The target was a DUF2845 domain-containing protein from Xanthomonadales: MKAVWLLAGLLSCLDATAQSARFGSRMISIGDDADRVRDVAGSPEKTEAIDPDNPALSVWTYRRKGRVIDLWIAGGKVVRVDDRKAEASDS

The starting binder was a 117-residue nanobody: QLQLVESGGGLVQAGGSMRLSCAASGSSSFNFAGWHRQAPGKQRELVAAILFGTLVYDDSVKGRFTISRDNTKNTVYLQMNSLKVEDTAVYYCARRRKTNVRLEVYWGQGTQVTVSS

This is the structural model for those sequences.
């Protein structure tokens, strides 16, 4: 059982792209509304406009216990979830 | 260093078609590739974009413009059909890449598209 957990975790680390990210006991998934993201995960630590000419296109960055989660927002919905290890260059 | 090279602009009559190209130099992956335009006296606006396979279009160009890419050439295209005089603008290619530190933004120099009646 412990080995199965480690393999699942390693597979998640090897692929930064995910269908969902965990925030405590809850999950954010591709297709979720941006309002639900704020309800589940709170305010992001950083917001970056993907396109300054269209503020509905943005990346919301969350830091959680050595993880960095980037939620890519388009049209008020999550279109991509990237969940990766935090590194010293992350600030 | 990344450079974006735009081509394909020029003068066209209303109802006509034109294809813009944006080639990126260098071996970098991008999370976003898009086209923006700015008409004289107006704010720059997003026209079309590809974001992780999601296609985004401004309502004014839906059904008339098509964004596409050729990953083997690291090139993004904007096919513009049924052109209208209000499509007259400088068109800018943009690419964006998320690093661990920031979202990097790259712009082309712009290409003029002029639609005459």
């Amino acid at each position: 059982m412990k080995a199965v957990w480690l393999l699942a975790g390693l597979l998640s680390c090897l692929d930064a792209t995910a269908q969902s990210a965990r925030f405590g006991s809850r999950m954010i998934s591709i297709g979720d509304d941006a309002d639900r993201v704020r309800d589940v995960a709170g305010s992001p630590e950083k917001t970056e406009a993907i396109d300054p000419d269209n503020p509905a296109l943005s990346v919301w960055t969350y830091r959680r216990k050595g993880r960095v989660i980037d939620l890519w927002i388009a049209g008020g919905k999550v279109v991509r979830v990237d969940d990766r290890k935090a590194e010293a260059s992350d600030s | 260093q990344l450079q974006l090279v735009e081509s394909g602009g020029g003068l066209v009559q209303a109802g006509g078609s034109m294809r813009l190209s944006c080639a990126a130099s260098g071996s970098s992956s991008f999370n976003f590739a898009g086209w923006h335009r700015q008409a004289p006296g107006k704010q720059r606006e997003l026209v079309a974009a590809i974001l992780f396979g999601t296609l985004v279009y401004d309502d004014s160009v839906k059904g008339r413009f098509t964004i596409s890419r050729d990953n083997t050439k690291n090139t993004v295209y904007l096919q513009m059909n049924s052109l209208k005089v209000e499509d007259t603008a400088v068109y800018y290619c943009a690419r964006r890449r998320k690093t661990n530190v920031r979202l990097e933004v790259y712009w082309g120099q712009g290409t003029q598209v002029t639609v005459s009646s």

The site lay mostly on the target's strands, where I50, L57, V59, W72 and V79 offered nonpolar surface among the charged E48, D51, R63, D70, R80 and R84. All three nanobody CDRs touched the target, as did part of the framework. Residues are numbered sequentially along each chain, not by an antibody scheme. Every structure here was modelled, and every outcome was predicted from those models rather than measured.

## Variant 1: F52Y/R96K

F52Y/R96K underperformed the starting sequence in silico. Binder F52 had rested against target W72 and R80, while binder R96 hydrogen-bonded to the backbone of target I50. Both substitutions were conservative, yet the variant could not be placed reliably, leaving the cause unclear.

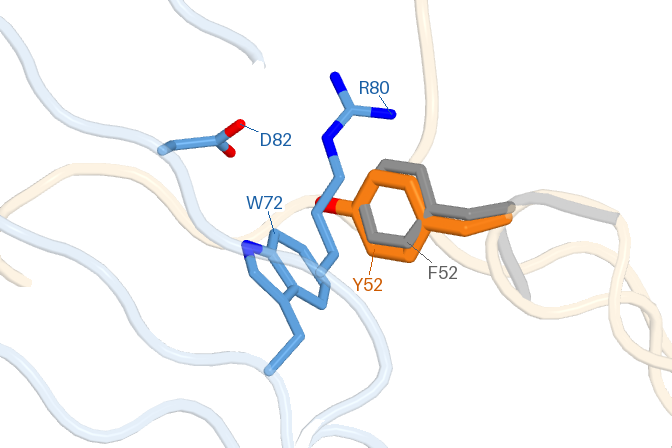
F52Y laid onto the earlier pose near target W72, R80 and D82, with the old side chain gray, the new one orange and target residues blue. These views use one predicted model apiece and draw its polar contacts as dashes; the discussion ignores those that don't recur across predictions.

## Variant 2: N31E/F52Y/R102L

N31E/F52Y/R102L was predicted to destabilize the complex. Binder N31 and F52 had both touched target W72, and binder R102 had only grazed target K46 and E48. A new charge beside the tryptophan may have been unfavorable, but there was no dependable pose to check.

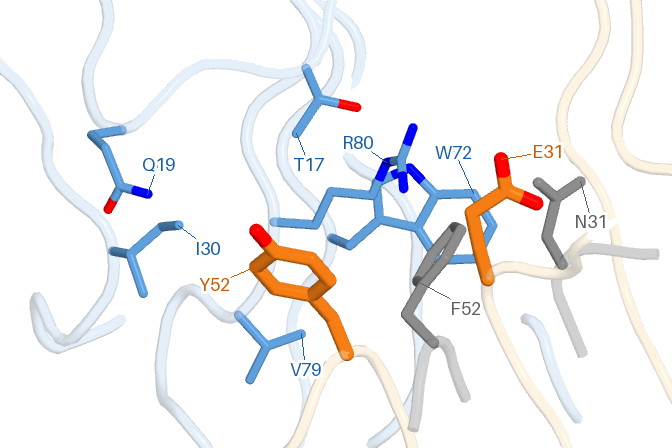
F52Y and N31E near target W72, V79 and R80.

## Variant 3: F32L/N100H/L103Y

The F32L/N100H/L103Y variant underperformed in silico. Binder F32 and L103 had covered target I50, and binder N100 had hydrogen-bonded to target R84 and E87. With the new geometry uncertain, no single substitution could be blamed.

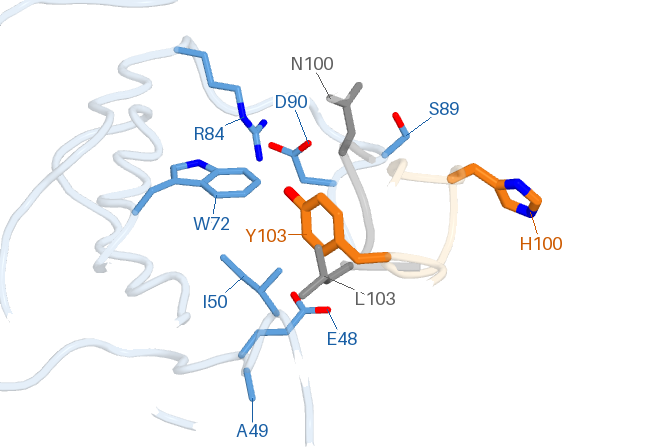
L103Y and N100H near target E48, I50, W72 and R84.

## Variant 4: L51I/N100F

Modelling predicted that L51I/N100F would destabilize the complex. Binder L51 had nestled against target I50, W72 and V79. Isoleucine branches closer to the backbone, and phenylalanine cannot make the side-chain hydrogen bonds of binder N100. Either might have mattered, but no trustworthy pose emerged.

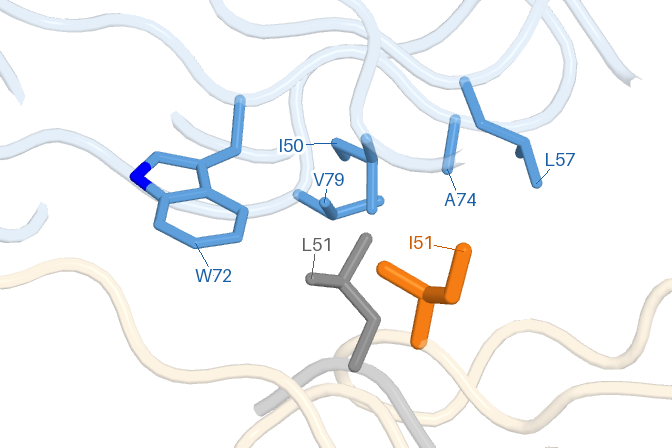
L51I among target I50, L57, W72, A74 and V79.

## Variant 5: F32I

F32I outperformed the starting sequence in silico. This CDR1 position traded its contact with target I50 for one with W72, while binder N31 let go of that tryptophan. Binder K98 also no longer sat close to the like-charged target R84. The compact isoleucine probably suited this surface better than the ring, and the variant became the parent sequence for further substitutions.

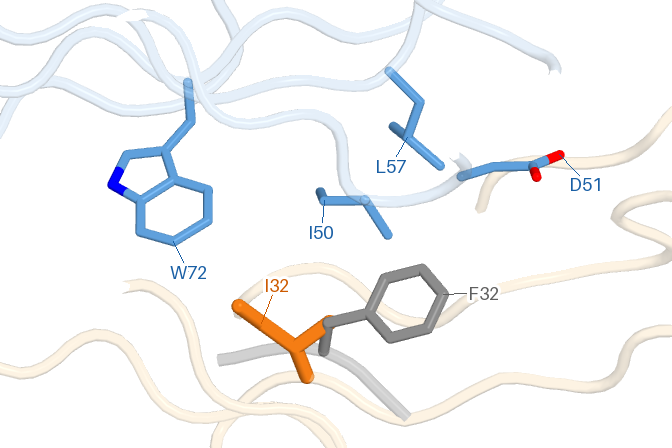
F32I beside target I50, D51, L57 and W72.

## Variant 6: L51F/K98R

L51F/K98R was predicted to stabilize the complex relative to the parent sequence. In CDR2, F51 kept leucine's contacts and also reached target L57, S58, I73 and A74, suggesting fuller coverage of the nonpolar patch. In CDR3, R98 swapped a salt bridge to target E48 for one to D70 and hydrogen-bonded to target T61. Their contributions could not be separated, and both were carried forward.

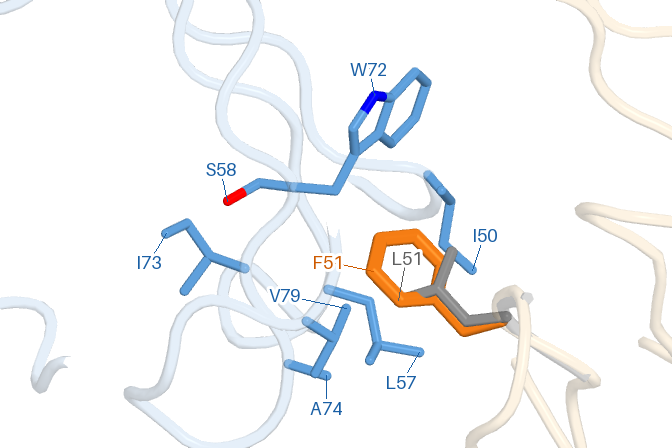
L51F near target I50, L57, W72 and A74, with the old binder laid onto the new pose.

## Variant 7: R96Y/R98K/N100E

In silico, R96Y/R98K/N100E outperformed the parent sequence. Binder Y96 preserved the hydrogen bond to the target I50 backbone, and the restored K98 held on to target T61 and D70. Binder E100 exchanged asparagine's hydrogen bonds for a salt bridge with target R63 and packing against V68 and A86. Binder I32 also picked up target I50.

The new charge pair was a plausible contributor, though it was not tested alone. The parent sequence now differed from the start by F32I/L51F/R96Y/N100E.

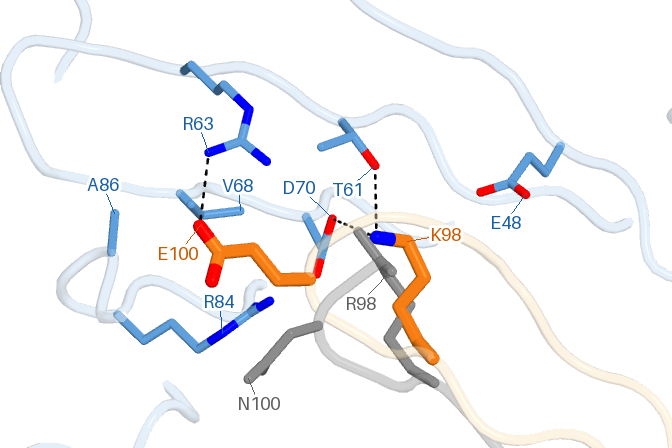
R98K and N100E near target T61, R63, D70 and R84.

## Variant 8: F51L

Reverting to leucine with F51L underperformed in silico. The smaller side chain kept target L57 and W72 but lost I50, S58, I73, A74 and V79. As the pose shifted, its backbone hydrogen-bonded to target R80, and framework R44 engaged target D51 and N54. In this background, those gains apparently did not repay the lost packing.

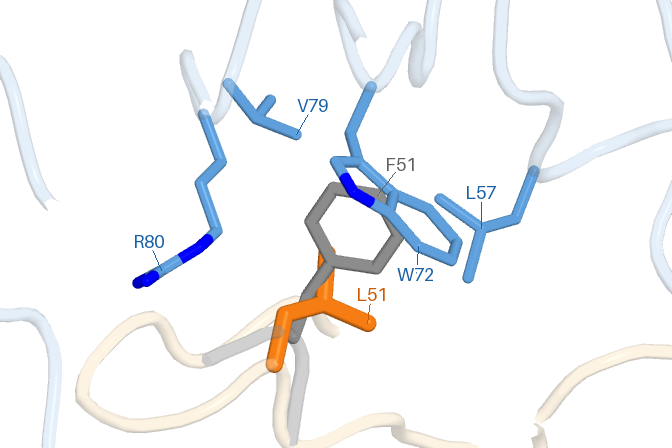
F51L near target L57, W72, V79 and R80, with the old binder laid onto the new pose.

## Variant 9: F51W/T54F/Y96L

F51W/T54F/Y96L was predicted to destabilize the complex severely. It enlarged both the well-packed binder F51 and binder T54, which had only brushed target V79, and removed the tyrosine that hydrogen-bonded to target I50. Crowding in CDR2 was one possibility, but the placement was too uncertain to tell.

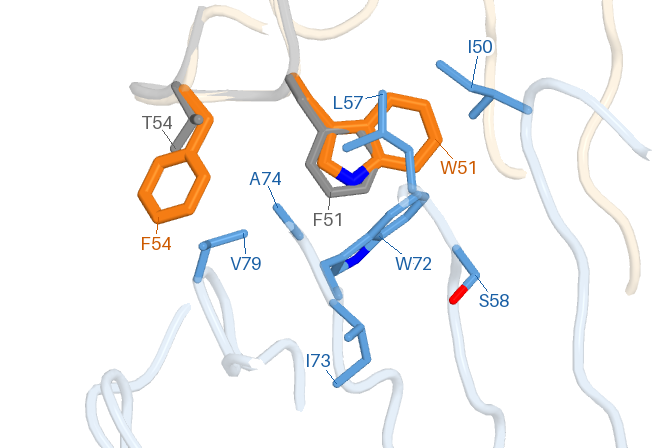
F51W and T54F laid onto the earlier pose near target L57, W72 and V79.

## Variant 10: K98Y/T99D/L103Y

K98Y/T99D/L103Y underperformed by a wide margin in silico. Tyrosine could not replace the salt bridge from binder K98 to target D70, and a ring at binder position 103 may have been too bulky where leucine had met target E48, I50 and W72. Binder T99 had made little contact. No reliable pose was available to test these ideas.

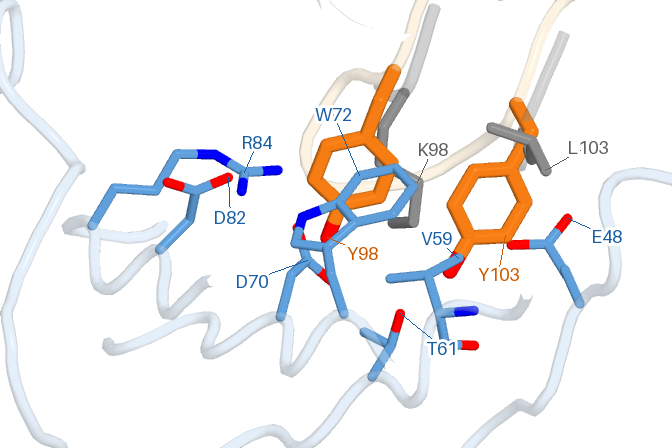
L103Y and K98Y laid onto the earlier pose near target E48, D70 and W72.

## Variant 11: F52Y/V101D

For F52Y/V101D, the prediction was a strongly destabilized complex. Binder Y52 gained a hydrogen bond to target R80 but left W72, and binder Y96 lost its hydrogen bond to target I50. Binder D101 kept the backbone bond to target K46, adding a charge without a salt bridge. Every variant containing F52Y had fared poorly, though always alongside other substitutions.

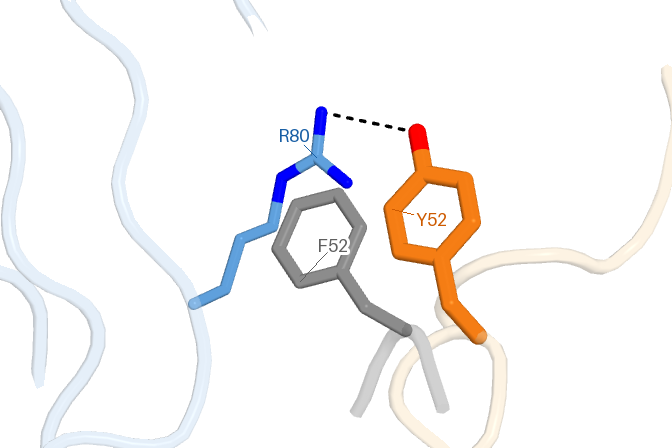
F52Y beside target R80, with the old binder laid onto the new pose.

## Variant 12: I32E

I32E underperformed the parent sequence in silico. Glutamate still touched target W72 but no longer I50, and binder F51 and F52 each lost some packing. A carboxylate is costly to pull out of water, which probably made it a poor match for this nonpolar spot.

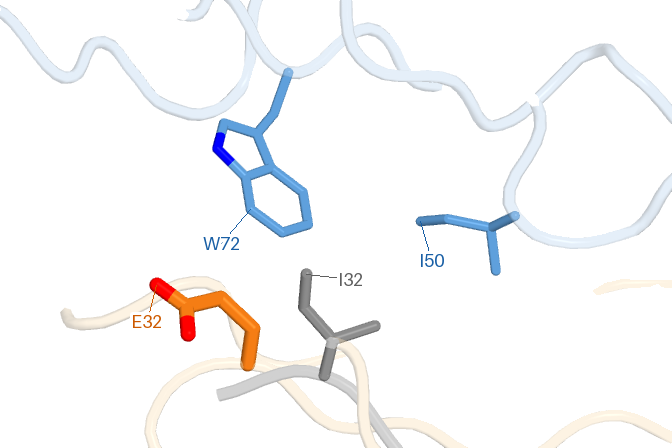
I32E beside target I50 and W72.

## Variant 13: F51I/V56Y/K98R

F51I/V56Y/K98R was predicted to destabilize the complex greatly. In a shifted pose, binder I51 retained only target L57 and W72, while binder position 56 moved from target L57 to A74 and G75. Binder R98 bridged target E48 and D70 but approached the positive K46. Arginine had been part of an earlier gain, so thinner packing and the lost hydrogen bond from binder Y96 seemed likelier causes.

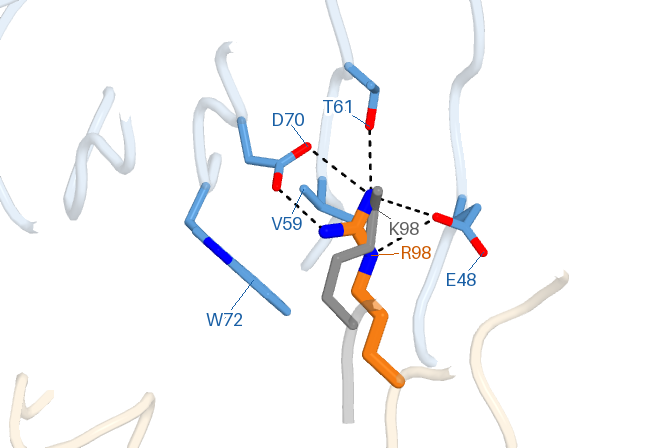
K98R among target E48, V59, T61, D70 and W72.

## Variant 14: Y96V

On its own, Y96V underperformed heavily in silico. Valine still touched target I50, but its side chain could not hydrogen-bond to that residue's backbone. Binder I32 also lost target I50, and binder F51 lost target I73. The tyrosine appeared to help hold this parent sequence's interface together.

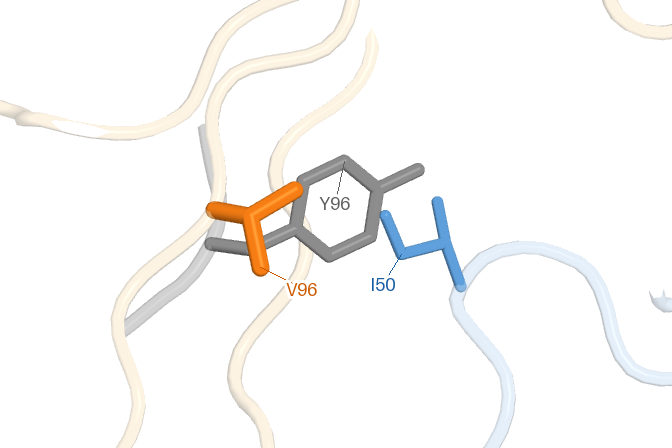
Y96V beside target I50.

## Variant 15: I32V/F51I/K98R

A large destabilization was predicted for I32V/F51I/K98R. The smaller binder residues at 32 and 51 both gave up target I50, and the pose shifted, breaking the hydrogen bond from binder Y96. Binder R98 kept its salt bridge to target D70 but lay near the positive K46 and R84. Reduced packing and repulsion may both have contributed.

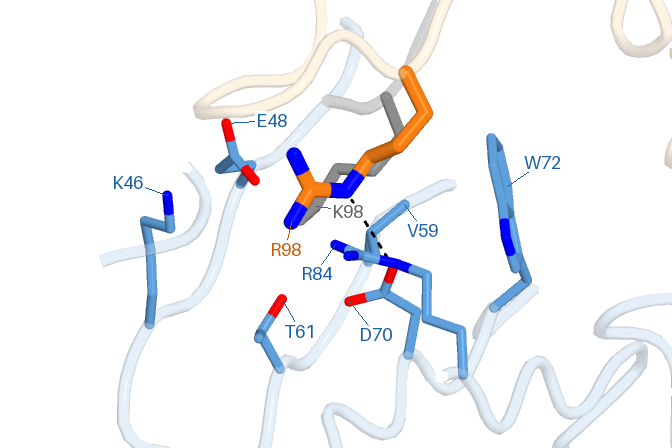
K98R near target K46, E48, D70 and R84.

## Variant 16: E100M/R102T

E100M/R102T roughly matched the parent sequence in silico and was not carried forward. Binder M100 lost the salt bridge to target R63 but lay against V68, R84, A86 and D90. Binder T102 and T99 gained hydrogen bonds to target E48 and R84, respectively. The salt bridge therefore looked replaceable when other contacts compensated.

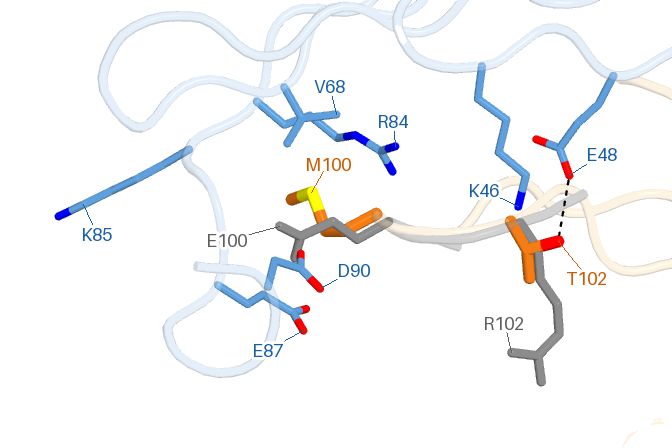
E100M and R102T near target E48, V68, R84 and D90.

## Variant 17: N31I

N31I underperformed in silico. Both side chains merely skimmed target R80, so their own contacts did not explain the result. The effect may have been indirect, since the neighboring binder I32 lost touch with target I50.

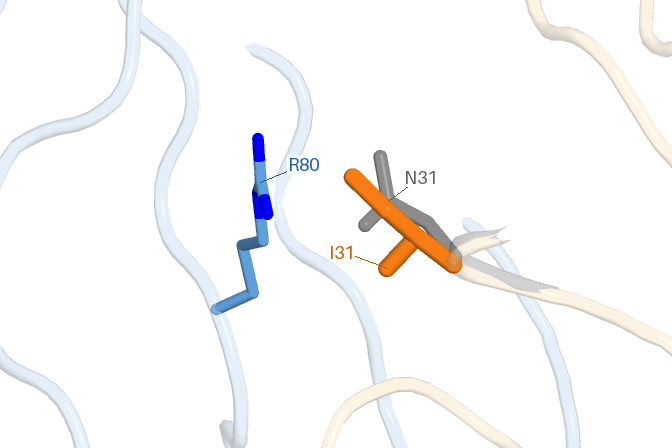
N31I near target R80.

## Variant 18: F51L/F52V/Y96V

F51L/F52V/Y96V was predicted to stabilize the complex, and all three substitutions were kept. The pose shifted, with binder L51 touching target L57, W72 and R80 and making a backbone hydrogen bond to R80. Binder V52 met target R80, and binder V96 met target I50 without tyrosine's hydrogen bond. In the framework, Q43 hydrogen-bonded to the target D53 backbone, while R44 formed a salt bridge to target D51 and a backbone hydrogen bond to N54.

F51L and Y96V had each underperformed alone, despite gaining the same R44 contacts. Shrinking all three aromatic residues together may have let the nanobody settle into a fit that single changes could not reach. F52V was never tested alone, so its share remained unknown.

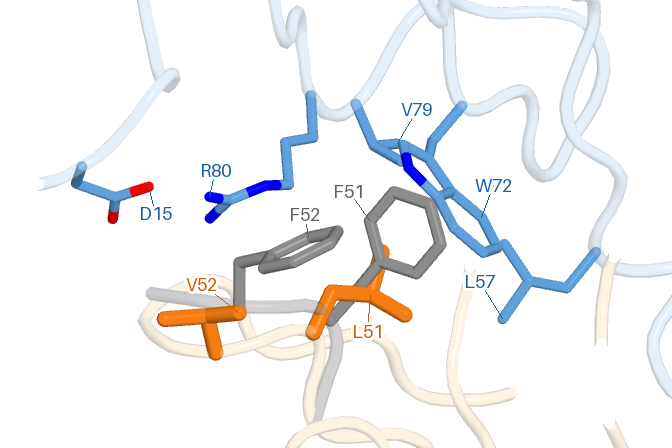
F51L and F52V near target L57, W72, V79 and R80, with the old binder laid onto the new pose.

## The final design

Variant 18 was the best overall and far outperformed the start in silico, differing from it by F32I/F52V/R96V/N100E.

Its sequence was: QLQLVESGGGLVQAGGSMRLSCAASGSSSFNIAGWHRQAPGKQRELVAAILVGTLVYDDSVKGRFTISRDNTKNTVYLQMNSLKVEDTAVYYCARVRKTEVRLEVYWGQGTQVTVSS

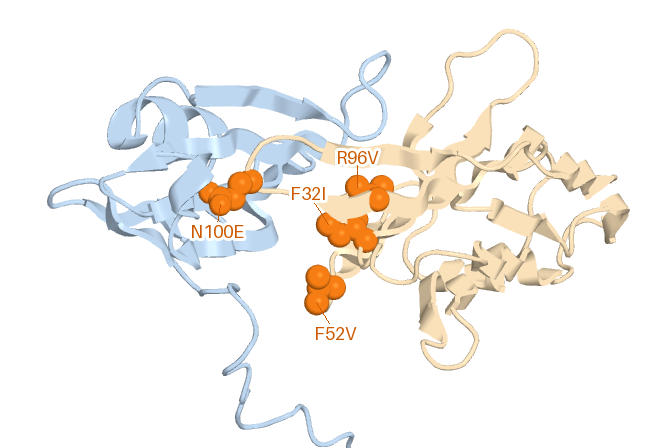
The whole final complex, with the target pale blue, the binder pale orange and side chains that differ from the start as orange spheres.

## What this target wants from a binder

The predictions favored nonpolar coverage of target I50, L57 and W72, supplied by binder I32, L51, V96 and L103, with V105 and W107 also meeting target I50. Binder positions 51, 52 and 96 were best chosen as a set. The aromatic F51/F52/Y96 did well and the smaller L51/V52/V96 did better, while the tested mixtures of the two did worse than either.

Around that patch, the models favored complementary polar groups: binder K98 against target E48, D70 and T61, binder E100 against target R63, and framework Q43 and R44 along the target loop from D51 to N54. Position 100 also accepted methionine when paired with R102T. The backbones of binder V101 and L103 tied CDR3 to target K46 and E48.

The predictions argued against glutamate at binder position 32 and isoleucine at 31. Tyrosine at 52 or 103 and isoleucine at 51 appeared only in underperforming variants, although always with other substitutions, so the case for avoiding them was less direct.